# Fitting an antibody to a primase C-terminal domain

The starting design is an antibody Fv whose heavy and light chains meet a largely helical patch on the target, a DNA primase/nucleoside triphosphatase C-terminal domain-containing protein. Every structure and outcome here comes from a model's prediction, not from an experiment.

Target: MVDEFIRNKIVKSPGAVLSQNEVYEKYKKFCCEQNEKAETKIWFGRKMNIFGFSSKQISKNERIYFDFLVAD

Starting design: VH: QVQLKESGPGLVAPSQSLSITCTVSGFSLSEYPVSWIRQPPGKGLEWLGVIDMVGDTDYNSAFLSRLSISKDNSKSQVFLKMNSLQTDDTAIYYCVRLDDEFLAVWGAGTTVTVSS VL: DVLMTQTPLSLPVSLGDQASISCRSSQSLDLGGLPAFLEWYLQKPGQSPQLLIYKASNRASGVPDRFSGSGSGTDFTLKINRVEAEDLGLYYCFQGLHPPPTFGGGTKLEIK

Computed backbone of the complex, before any changes:
């Protein structure tokens, strides 16, 4: 489902910034709409990184993504 | 110099709990995930679980009910706890640092024997 | 769980031989236009495993060019051009793409 989420919802947008939590919640919503089980946040983050969408840690419990938006 | 060192009990009786401490040096646990992997005697490797930079965990479903991973960044320690040990839990237990999602740096491992 | 099947289980060789190890996964490890997410590890006698190959064909830092990986989908091969004594040990393929991560059963490279 992460690969499908990327294909259907991720829109490359140089300079955009999104929190990891916000992106993960949208991923879970996408999985729910597809009647599929979402992967855990760790596995979501791992697959996002494998597909070239890396996040950066900006505080103890906060990570952000760069250069994309999530379509509604 | 990056190192991971496991410290465990050696011998544990069946039905008891296992606790292993992984002490890391040369890097911060806030920068790298750490996985636990075990190797039963004469058998292959088994992935147990992972703890990420922010403390979130994921476990192999085969161990989910009895496995817990935690860490203390200030002590540079990662902890593995496994309940309800049986003799087939005898293995070498490794902690492993992940670099870019790869099992890049392994500890030397600690042998745990489950025997009455 | 993704089953990783390695063949052979034991591979006796003479020094200088070419060695070839096969790994087959029960699910595709392809990443839609990216190299397959398949890794190879070597465990030398008395040591921890070490990364040899990542993304099917990329050698890890410090790994000699006599090691090469190939394959895609469900079929993967590790080749050693001219086996040296330091290459002896247990070889594992590994997939970390589909939870839970799983290893192959191992291939023992040994002197015949």
């Amino acid at each position: 489902m992460v690969d499908e989420f990327i294909r259907n919802k991720i829109v490359k947008s140089p300079g955009a910034v999104l929190s990891q939590n916000e992106v993960y919640e949208k991923y879970k919503k996408f999985c729910c709409e597809q009647n599929e089980k979402a992967e855990t946040k760790i596995w979501f983050g791992r697959k996002m990184n494998i597909f070239g969408f890396s996040s950066k840690q900006i505080s103890k419990n906060e990570r952000i993504y760069f250069d994309f938006l999530v379509a509604d | 110099q990056v190192q991971l060192k496991e410290s465990g009990p050696g011998l544990v009786a069946p039905s008891q709990s296992l606790s292993i401490t992984c002490t890391v040096s040369g890097f911060s646990l806030s920068e790298y995930p750490v996985s636990w992997i075990r190797q039963p005697p004469g058998k292959g490797l088994e992935w147990l679980g992972v703890i990420d930079m922010v403390g979130d965990t994921d476990y192999n479903s085969a161990f989910l009910s009895r496995l817990s991973i935690s860490k203390d960044n200030s002590k540079s320690q990662v902890f593995l706890k496994m309940n309800s040990l049986q003799t087939d839990d005898t293995a070498i237990y490794y902690c492993v640092r992940l670099d870019d999602e790869f099992l890049a740096v392994w500890g030397a491992g600690t042998t745990v024997t489950v025997s009455s | 769980d993704v089953l990783m099947t390695q063949t052979p289980l034991s591979l006796p060789v003479s020094l200088g031989d070419q060695a070839s190890i096969s790994c087959r996964s029960s699910q595709s490890l392809d990443l839609g236009g990216l190299p397959a997410f398949l890794e190879w590890y070597l465990q030398k006698p008395g040591q921890s495993p070490q990364l040899l190959i990542y993304k099917a064909s990329n050698r890890a830092s410090g790994v000699p060019d006599r090691f090469s990986g190939s394959g895609s989908g469900t079929d993967f091969t590790l080749k050693i051009n001219r086996v040296e004594a330091e290459d002896l040990g247990l070889y594992y393929c590994f997939q970390g793409l589909h939870p839970p991560p799983t290893f192959g059963g191992g291939t023992k490279l040994e002197i015949k």

Binder residues carry H: or L: for the heavy or light chain, and target residues have no prefix. Numbering runs sequentially along each chain.

Target Trp43 lies against H:Trp47, L:Pro99 and L:Pro101, while the CDR-H2 loop covers neighbouring Ile42. CDR-H3 reaches Arg46, and the light chain continues along Lys47, Ile50 and Phe51. Each variant is compared with its parent, the best design so far.

## The light-chain edge and CDR-H2

L:Leu34 rests against Phe51. Would you expect L:p.Leu34Ala to destabilise the complex? Yes, the complex is predicted to be less stable. No reliable pose emerges, but alanine is plausibly too short to cover the aromatic ring.

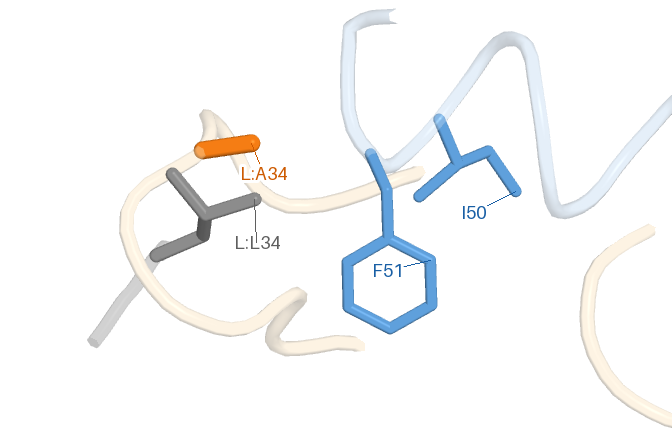
L:p.Leu34Ala beside Ile50 and Phe51, with the old side chain gray, the new one orange and target residues blue. Here and below, any dashes link polar atoms that lie close in one sampled model; a bond that most other predictions lack is treated as absent in the text.

H:Asp56 lies against Ile42. Is binding enhanced by H:p.Asp56Ile? No, predicted binding is diminished. Pairing hydrophobic side chains sounds attractive, but the variant cannot be placed with confidence, so contacts do not explain the loss.

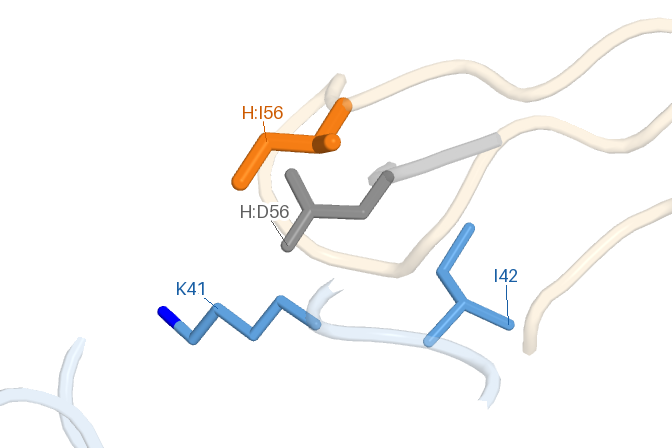
H:p.Asp56Ile near Lys41 and Ile42.

H:Asp58 hydrogen-bonds to Trp43. Should we expect H:p.Asp58Arg to leave binding intact, or change it? The prediction is a large change for the worse. The pose is uncertain, though arginine's bulky, positive side chain presumably cannot replace a hydrogen-bond acceptor facing the indole NH.

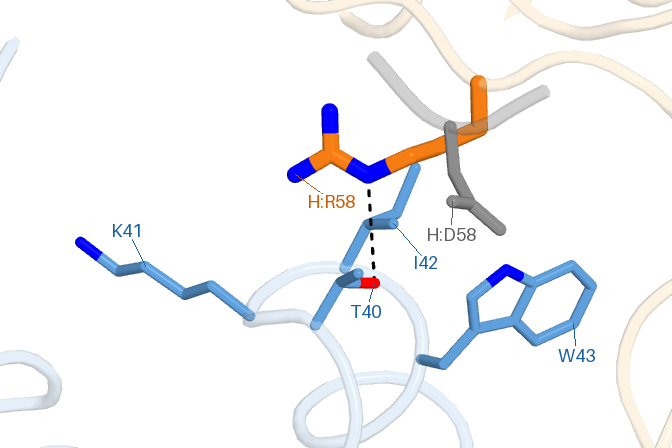
H:p.Asp58Arg with Thr40, Lys41, Ile42 and Trp43.

Does H:p.Asp58Met, replacing that same partner of Trp43, make a stronger binder than the parent? No, it is predicted to be weaker. Again there is no dependable pose, but a loss with a neutral residue suggests that the carboxylate itself matters.

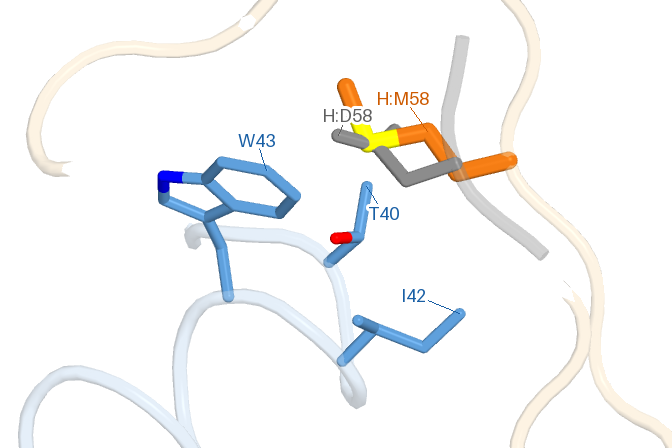
H:p.Asp58Met with Thr40, Ile42 and Trp43.

## The loops around Arg46

L:Gly96 only grazes Trp43 and Arg46. How would you characterise the outcome of L:p.Gly96Pro? Modelled binding is impaired, and the starting design remains the parent. With no settled pose, we can only infer that proline restricts a backbone that needs glycine's freedom.

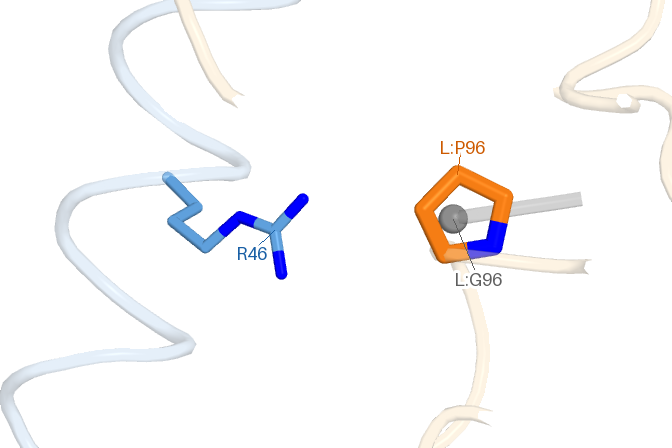
L:p.Gly96Pro next to Arg46.

H:Asp52 sits against Ile42. Which binds more tightly, the H:p.Asp52Glu variant or the parent? The variant is predicted to, and it becomes the parent. H:Glu52 forms a salt bridge with Arg46, probably because the extra methylene brings its charge within reach in this pose. Elsewhere, H:Val54 meets Gln57 and H:Glu101 meets Asn49, while H:Val50 leaves Ile42.

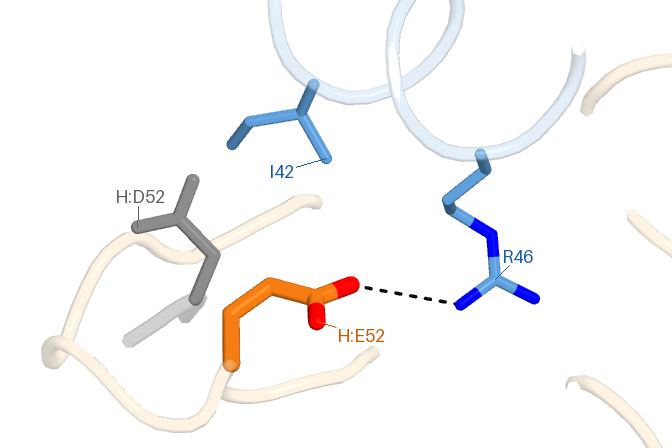
H:p.Asp52Glu with Ile42 and Arg46.

H:Pro33, in CDR-H1, has no lasting contact with the target. Would you expect H:p.Pro33Tyr to destabilise the complex? Yes, computed stability falls. The tyrosine reaches Ile42, but the pose shifts and H:Glu101 loses its salt bridge to Arg46 and hydrogen bond to Asn49. In these surroundings, the new packing apparently does not repay those losses.

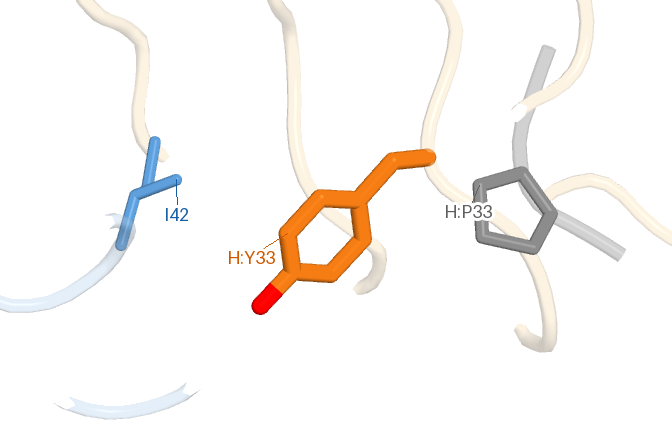
H:p.Pro33Tyr beside Ile42.

In the parent, H:Pro33 makes no consistent contact, H:Met53 brushes Arg63, and H:Asp58 touches Ile42 and hydrogen-bonds to Trp43. Is binding enhanced by combining H:p.Pro33Tyr, H:p.Met53Gln and H:p.Asp58Glu? No, it is predicted to diminish.

H:Tyr33 now lies against Arg46, H:Gln53 meets Arg63, and H:Glu58 hydrogen-bonds to Thr40 and Trp43. L:Leu31 loses Ile50, but the contacts offer no clear explanation, and no single substitution can be blamed.

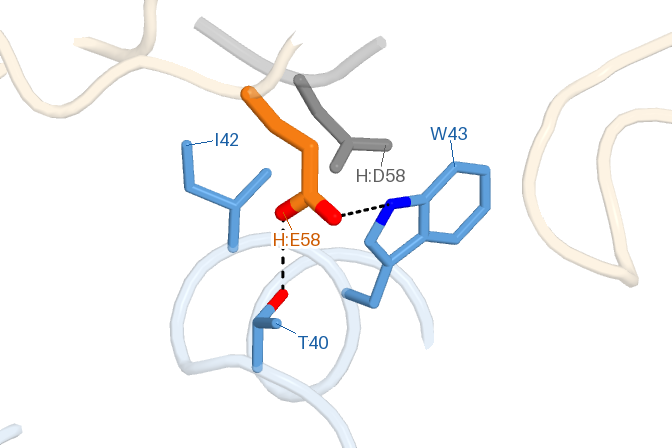
H:p.Asp58Glu with Thr40, Ile42 and Trp43.

H:Ser30, H:Pro33 and H:Asp100 lack steady partners on the target, and H:Leu98 only skims Arg46. Should we expect H:p.Ser30Thr, H:p.Pro33Tyr, H:p.Leu98Met and H:p.Asp100Ala together to leave binding intact, or change it? Predicted binding changes for the better, and all four are carried forward.

The pose shifts, and H:Tyr33 packs against Ile42 and Arg46 while hydrogen-bonding to their backbone. H:Met98 lies against Trp43 and Arg46. H:Thr30 touches Gln57 and makes a backbone hydrogen bond to Arg63, while H:Ala100 makes one to Arg46 and contacts Asn49 and Ile50. The H:Glu101 salt bridge goes, but broader packing may now compensate. Tyrosine alone was a setback, so the credit belongs to the combination.

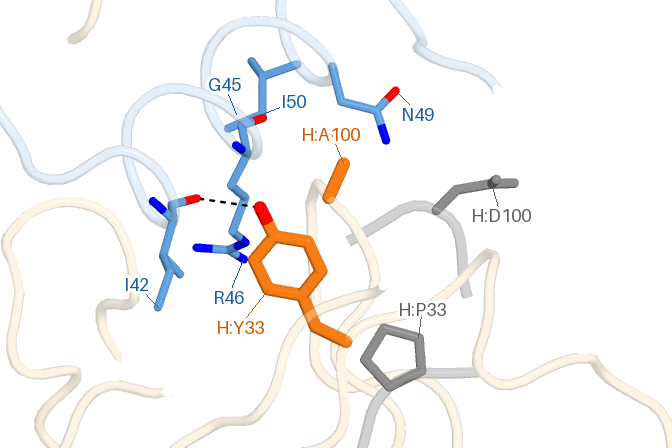
H:p.Pro33Tyr and H:p.Asp100Ala with Ile42, Gly45, Arg46, Asn49 and Ile50.

## CDR-H2 at the start of the helix

In this parent, H:Glu52 simply rests on Ile42, H:Thr57 grazes it, and H:Asp58 hydrogen-bonds to Trp43. Is the variant with H:p.Glu52Asp, H:p.Thr57Ser and H:p.Asp58Glu a stronger binder? Yes, it is modelled as stronger and becomes the parent.

H:Asp52 and H:Ser57 meet Ile42 much as their predecessors did; with H:52 no longer bridging to Arg46, its extra length may be dispensable. H:Glu58 keeps the Trp43 hydrogen bond, packs against that residue and adds a bond to Thr40. That reach is a plausible benefit, although the substitution is never tested alone and also appeared in a losing combination.

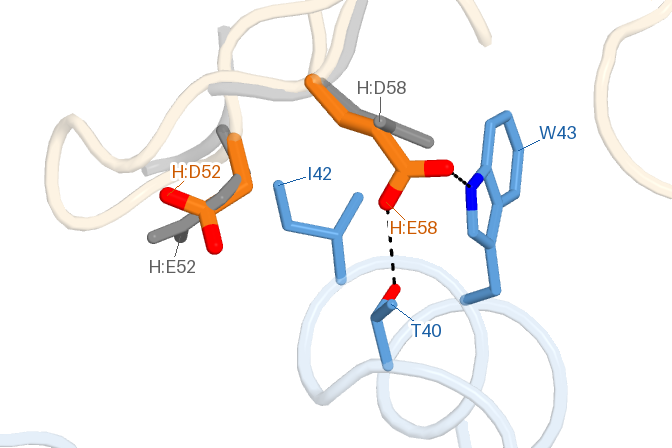
H:p.Asp58Glu and H:p.Glu52Asp with Thr40, Ile42 and Trp43.

H:Thr30 contacts Gln57 and Arg63, H:Asp52 and H:Asp56 lie against Ile42, and H:Asp56 also forms a salt bridge with Lys41. Which binds more tightly, the parent or a variant with H:p.Thr30Ser, H:p.Asp52Gly and H:p.Asp56Ser? The prediction favors the parent.

H:Ser30 preserves threonine's contacts, but H:Gly52 and H:Ser56 hardly reach Ile42, and the Lys41 bridge disappears. H:Val50 gains contact with Ile42, yet the trimmed CDR-H2 side chains seem the likelier source of the loss.

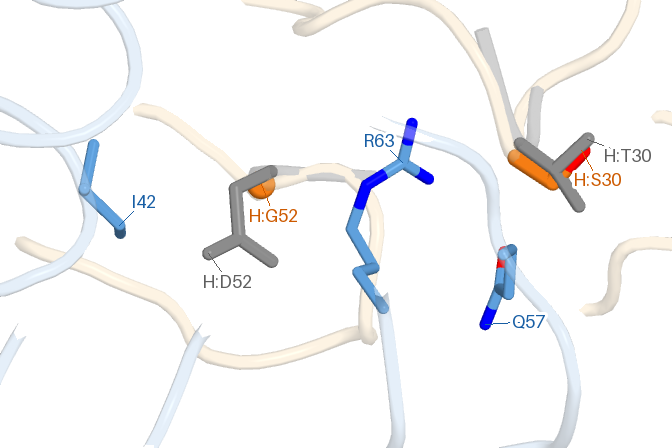
H:p.Thr30Ser and H:p.Asp52Gly with Ile42, Gln57 and Arg63.

## CDR-H1 and the helix face

H:Tyr33 packs against Ile42 and Arg46 and bonds to their backbone. Would you expect H:p.Tyr33Glu to destabilise the complex? Yes, and the predicted loss is large. H:Glu33 gains a salt bridge with Arg46, but tyrosine's contacts vanish, and H:Val50 and H:Met98 come away from Trp43. Charge pairing appears a poor substitute for the ring and its hydroxyl.

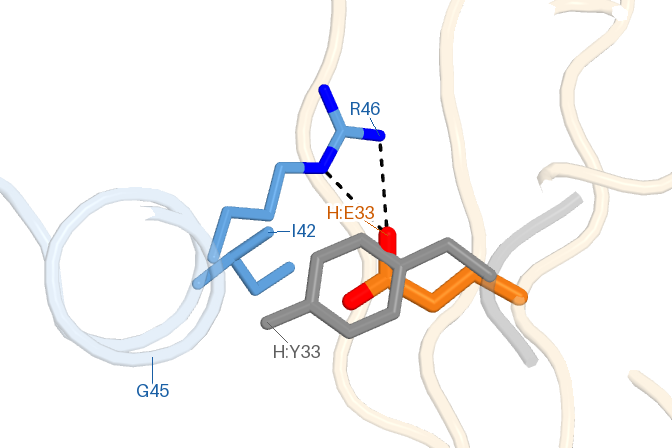
H:p.Tyr33Glu with Ile42, Gly45 and Arg46.

Alongside H:Tyr33 on the helix, H:Met98 contacts Trp43 and Arg46, H:Phe102 brushes Arg46, and H:Met53 rests on Arg63. Is binding enhanced by H:p.Tyr33Asp, H:p.Met53Tyr, H:p.Met98Glu and H:p.Phe102His? No, computed binding is greatly diminished.

Both new acids form salt bridges with Arg46, H:Tyr53 keeps Arg63 and hydrogen-bonds to Gln20, and H:His102 finds no steady partner. The pose shifts, parting H:Trp47 from Trp43 and H:Thr30 from Arg63. The acids may cost more to strip of water than their bridges return, though these substitutions cannot be separated.

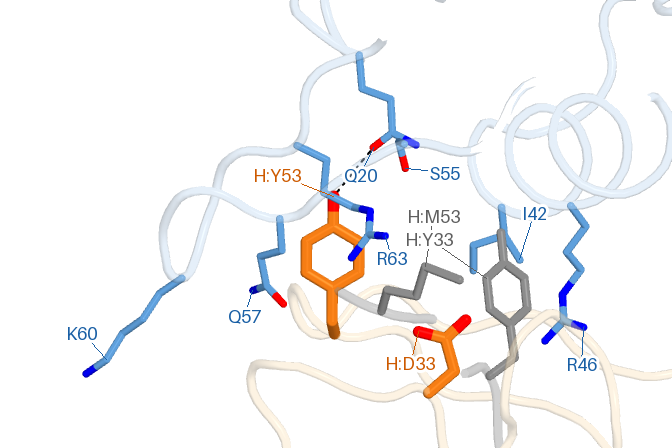
H:p.Met53Tyr and H:p.Tyr33Asp amid target residues including Gln20, Ile42, Arg46 and Arg63.

While H:Tyr33 holds Ile42 and Arg46, L:Phe37 touches Ile50, L:Gly96 makes a backbone hydrogen bond to Arg46, and L:Pro99 meets Trp43. Do H:p.Tyr33Trp, L:p.Phe37Trp, L:p.Gly96Trp and L:p.Pro99Ile make a stronger binder? No, it is predicted to be far weaker.

The new residues keep those partners, and L:Trp96 adds packing against Trp43 and Arg46. However, tyrosine's hydrogen bonds are gone, H:Thr30 loses Gln57 and Arg63, and H:Trp47 leaves Trp43. The combined bulk may keep the heavy chain from seating well.

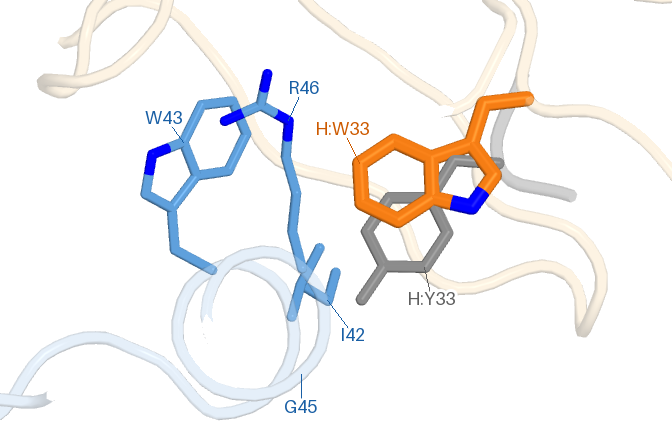
H:p.Tyr33Trp with Ile42, Trp43, Gly45 and Arg46.

H:Tyr33 and H:Asp52 share Ile42, H:Met53 meets Arg63, and H:Ala100 contacts Arg46, Asn49 and Ile50. How would you characterise the outcome of H:p.Tyr33Ser, H:p.Asp52Glu, H:p.Met53Leu and H:p.Ala100Arg? Modelled binding is severely impaired.

H:Glu52 still lies against Ile42, but H:Ser33 has no lasting contact, H:Leu53 only skims Arg63, and H:Arg100 scarcely reaches Arg46 and Asn49. Removing the ring and placing a positive charge near Arg46 could both contribute.

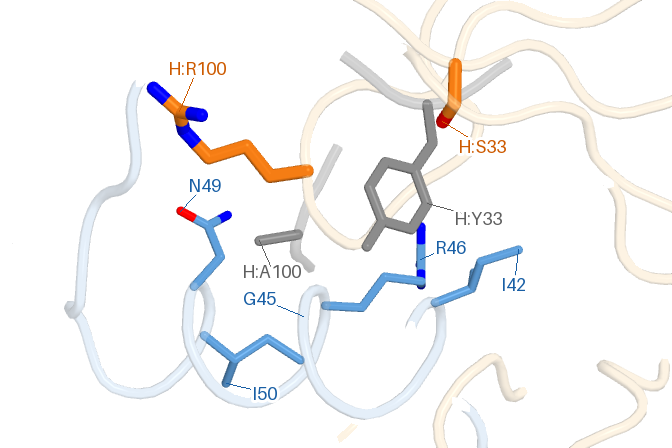
H:p.Ala100Arg and H:p.Tyr33Ser with Ile42, Gly45, Arg46, Asn49 and Ile50.

## The whole interface

The best design carries H:p.Ser30Thr, H:p.Pro33Tyr, H:p.Thr57Ser, H:p.Asp58Glu, H:p.Leu98Met and H:p.Asp100Ala, with H:52 back at aspartate and the light chain unchanged. Its interface is confidently modelled, and its predicted binding is far better than the starting design's.

Final design: VH: QVQLKESGPGLVAPSQSLSITCTVSGFSLTEYYVSWIRQPPGKGLEWLGVIDMVGDSEYNSAFLSRLSISKDNSKSQVFLKMNSLQTDDTAIYYCVRMDAEFLAVWGAGTTVTVSS VL: DVLMTQTPLSLPVSLGDQASISCRSSQSLDLGGLPAFLEWYLQKPGQSPQLLIYKASNRASGVPDRFSGSGSGTDFTLKINRVEAEDLGLYYCFQGLHPPPTFGGGTKLEIK

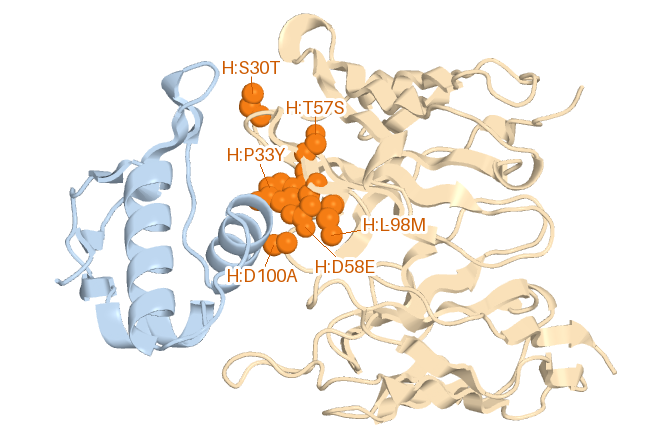
The final complex, with the target pale blue, the binder pale orange and side chains that differ from the start as orange spheres.

The predictions favor close packing over Ile42, Trp43 and Arg46, supported by hydrogen bonds. That means tyrosine at H:33, in company with flexible, nonpolar H:Met98, small H:Ala100 and H:Thr30. They also favor acids along CDR-H2: H:58 for Trp43 and, as glutamate, Thr40; H:56 for Lys41; and H:52 beside Ile42, with a length that seems to depend on the pose. On the light chain, they favor keeping hydrophobic L:Leu34 against Phe51 and glycine at L:96.

They disfavor arginine or methionine at H:58, isoleucine at H:56, and adding several bulky side chains at once. They also warn against trading the established packing around Arg46 for salt bridges, however inviting its charge looks.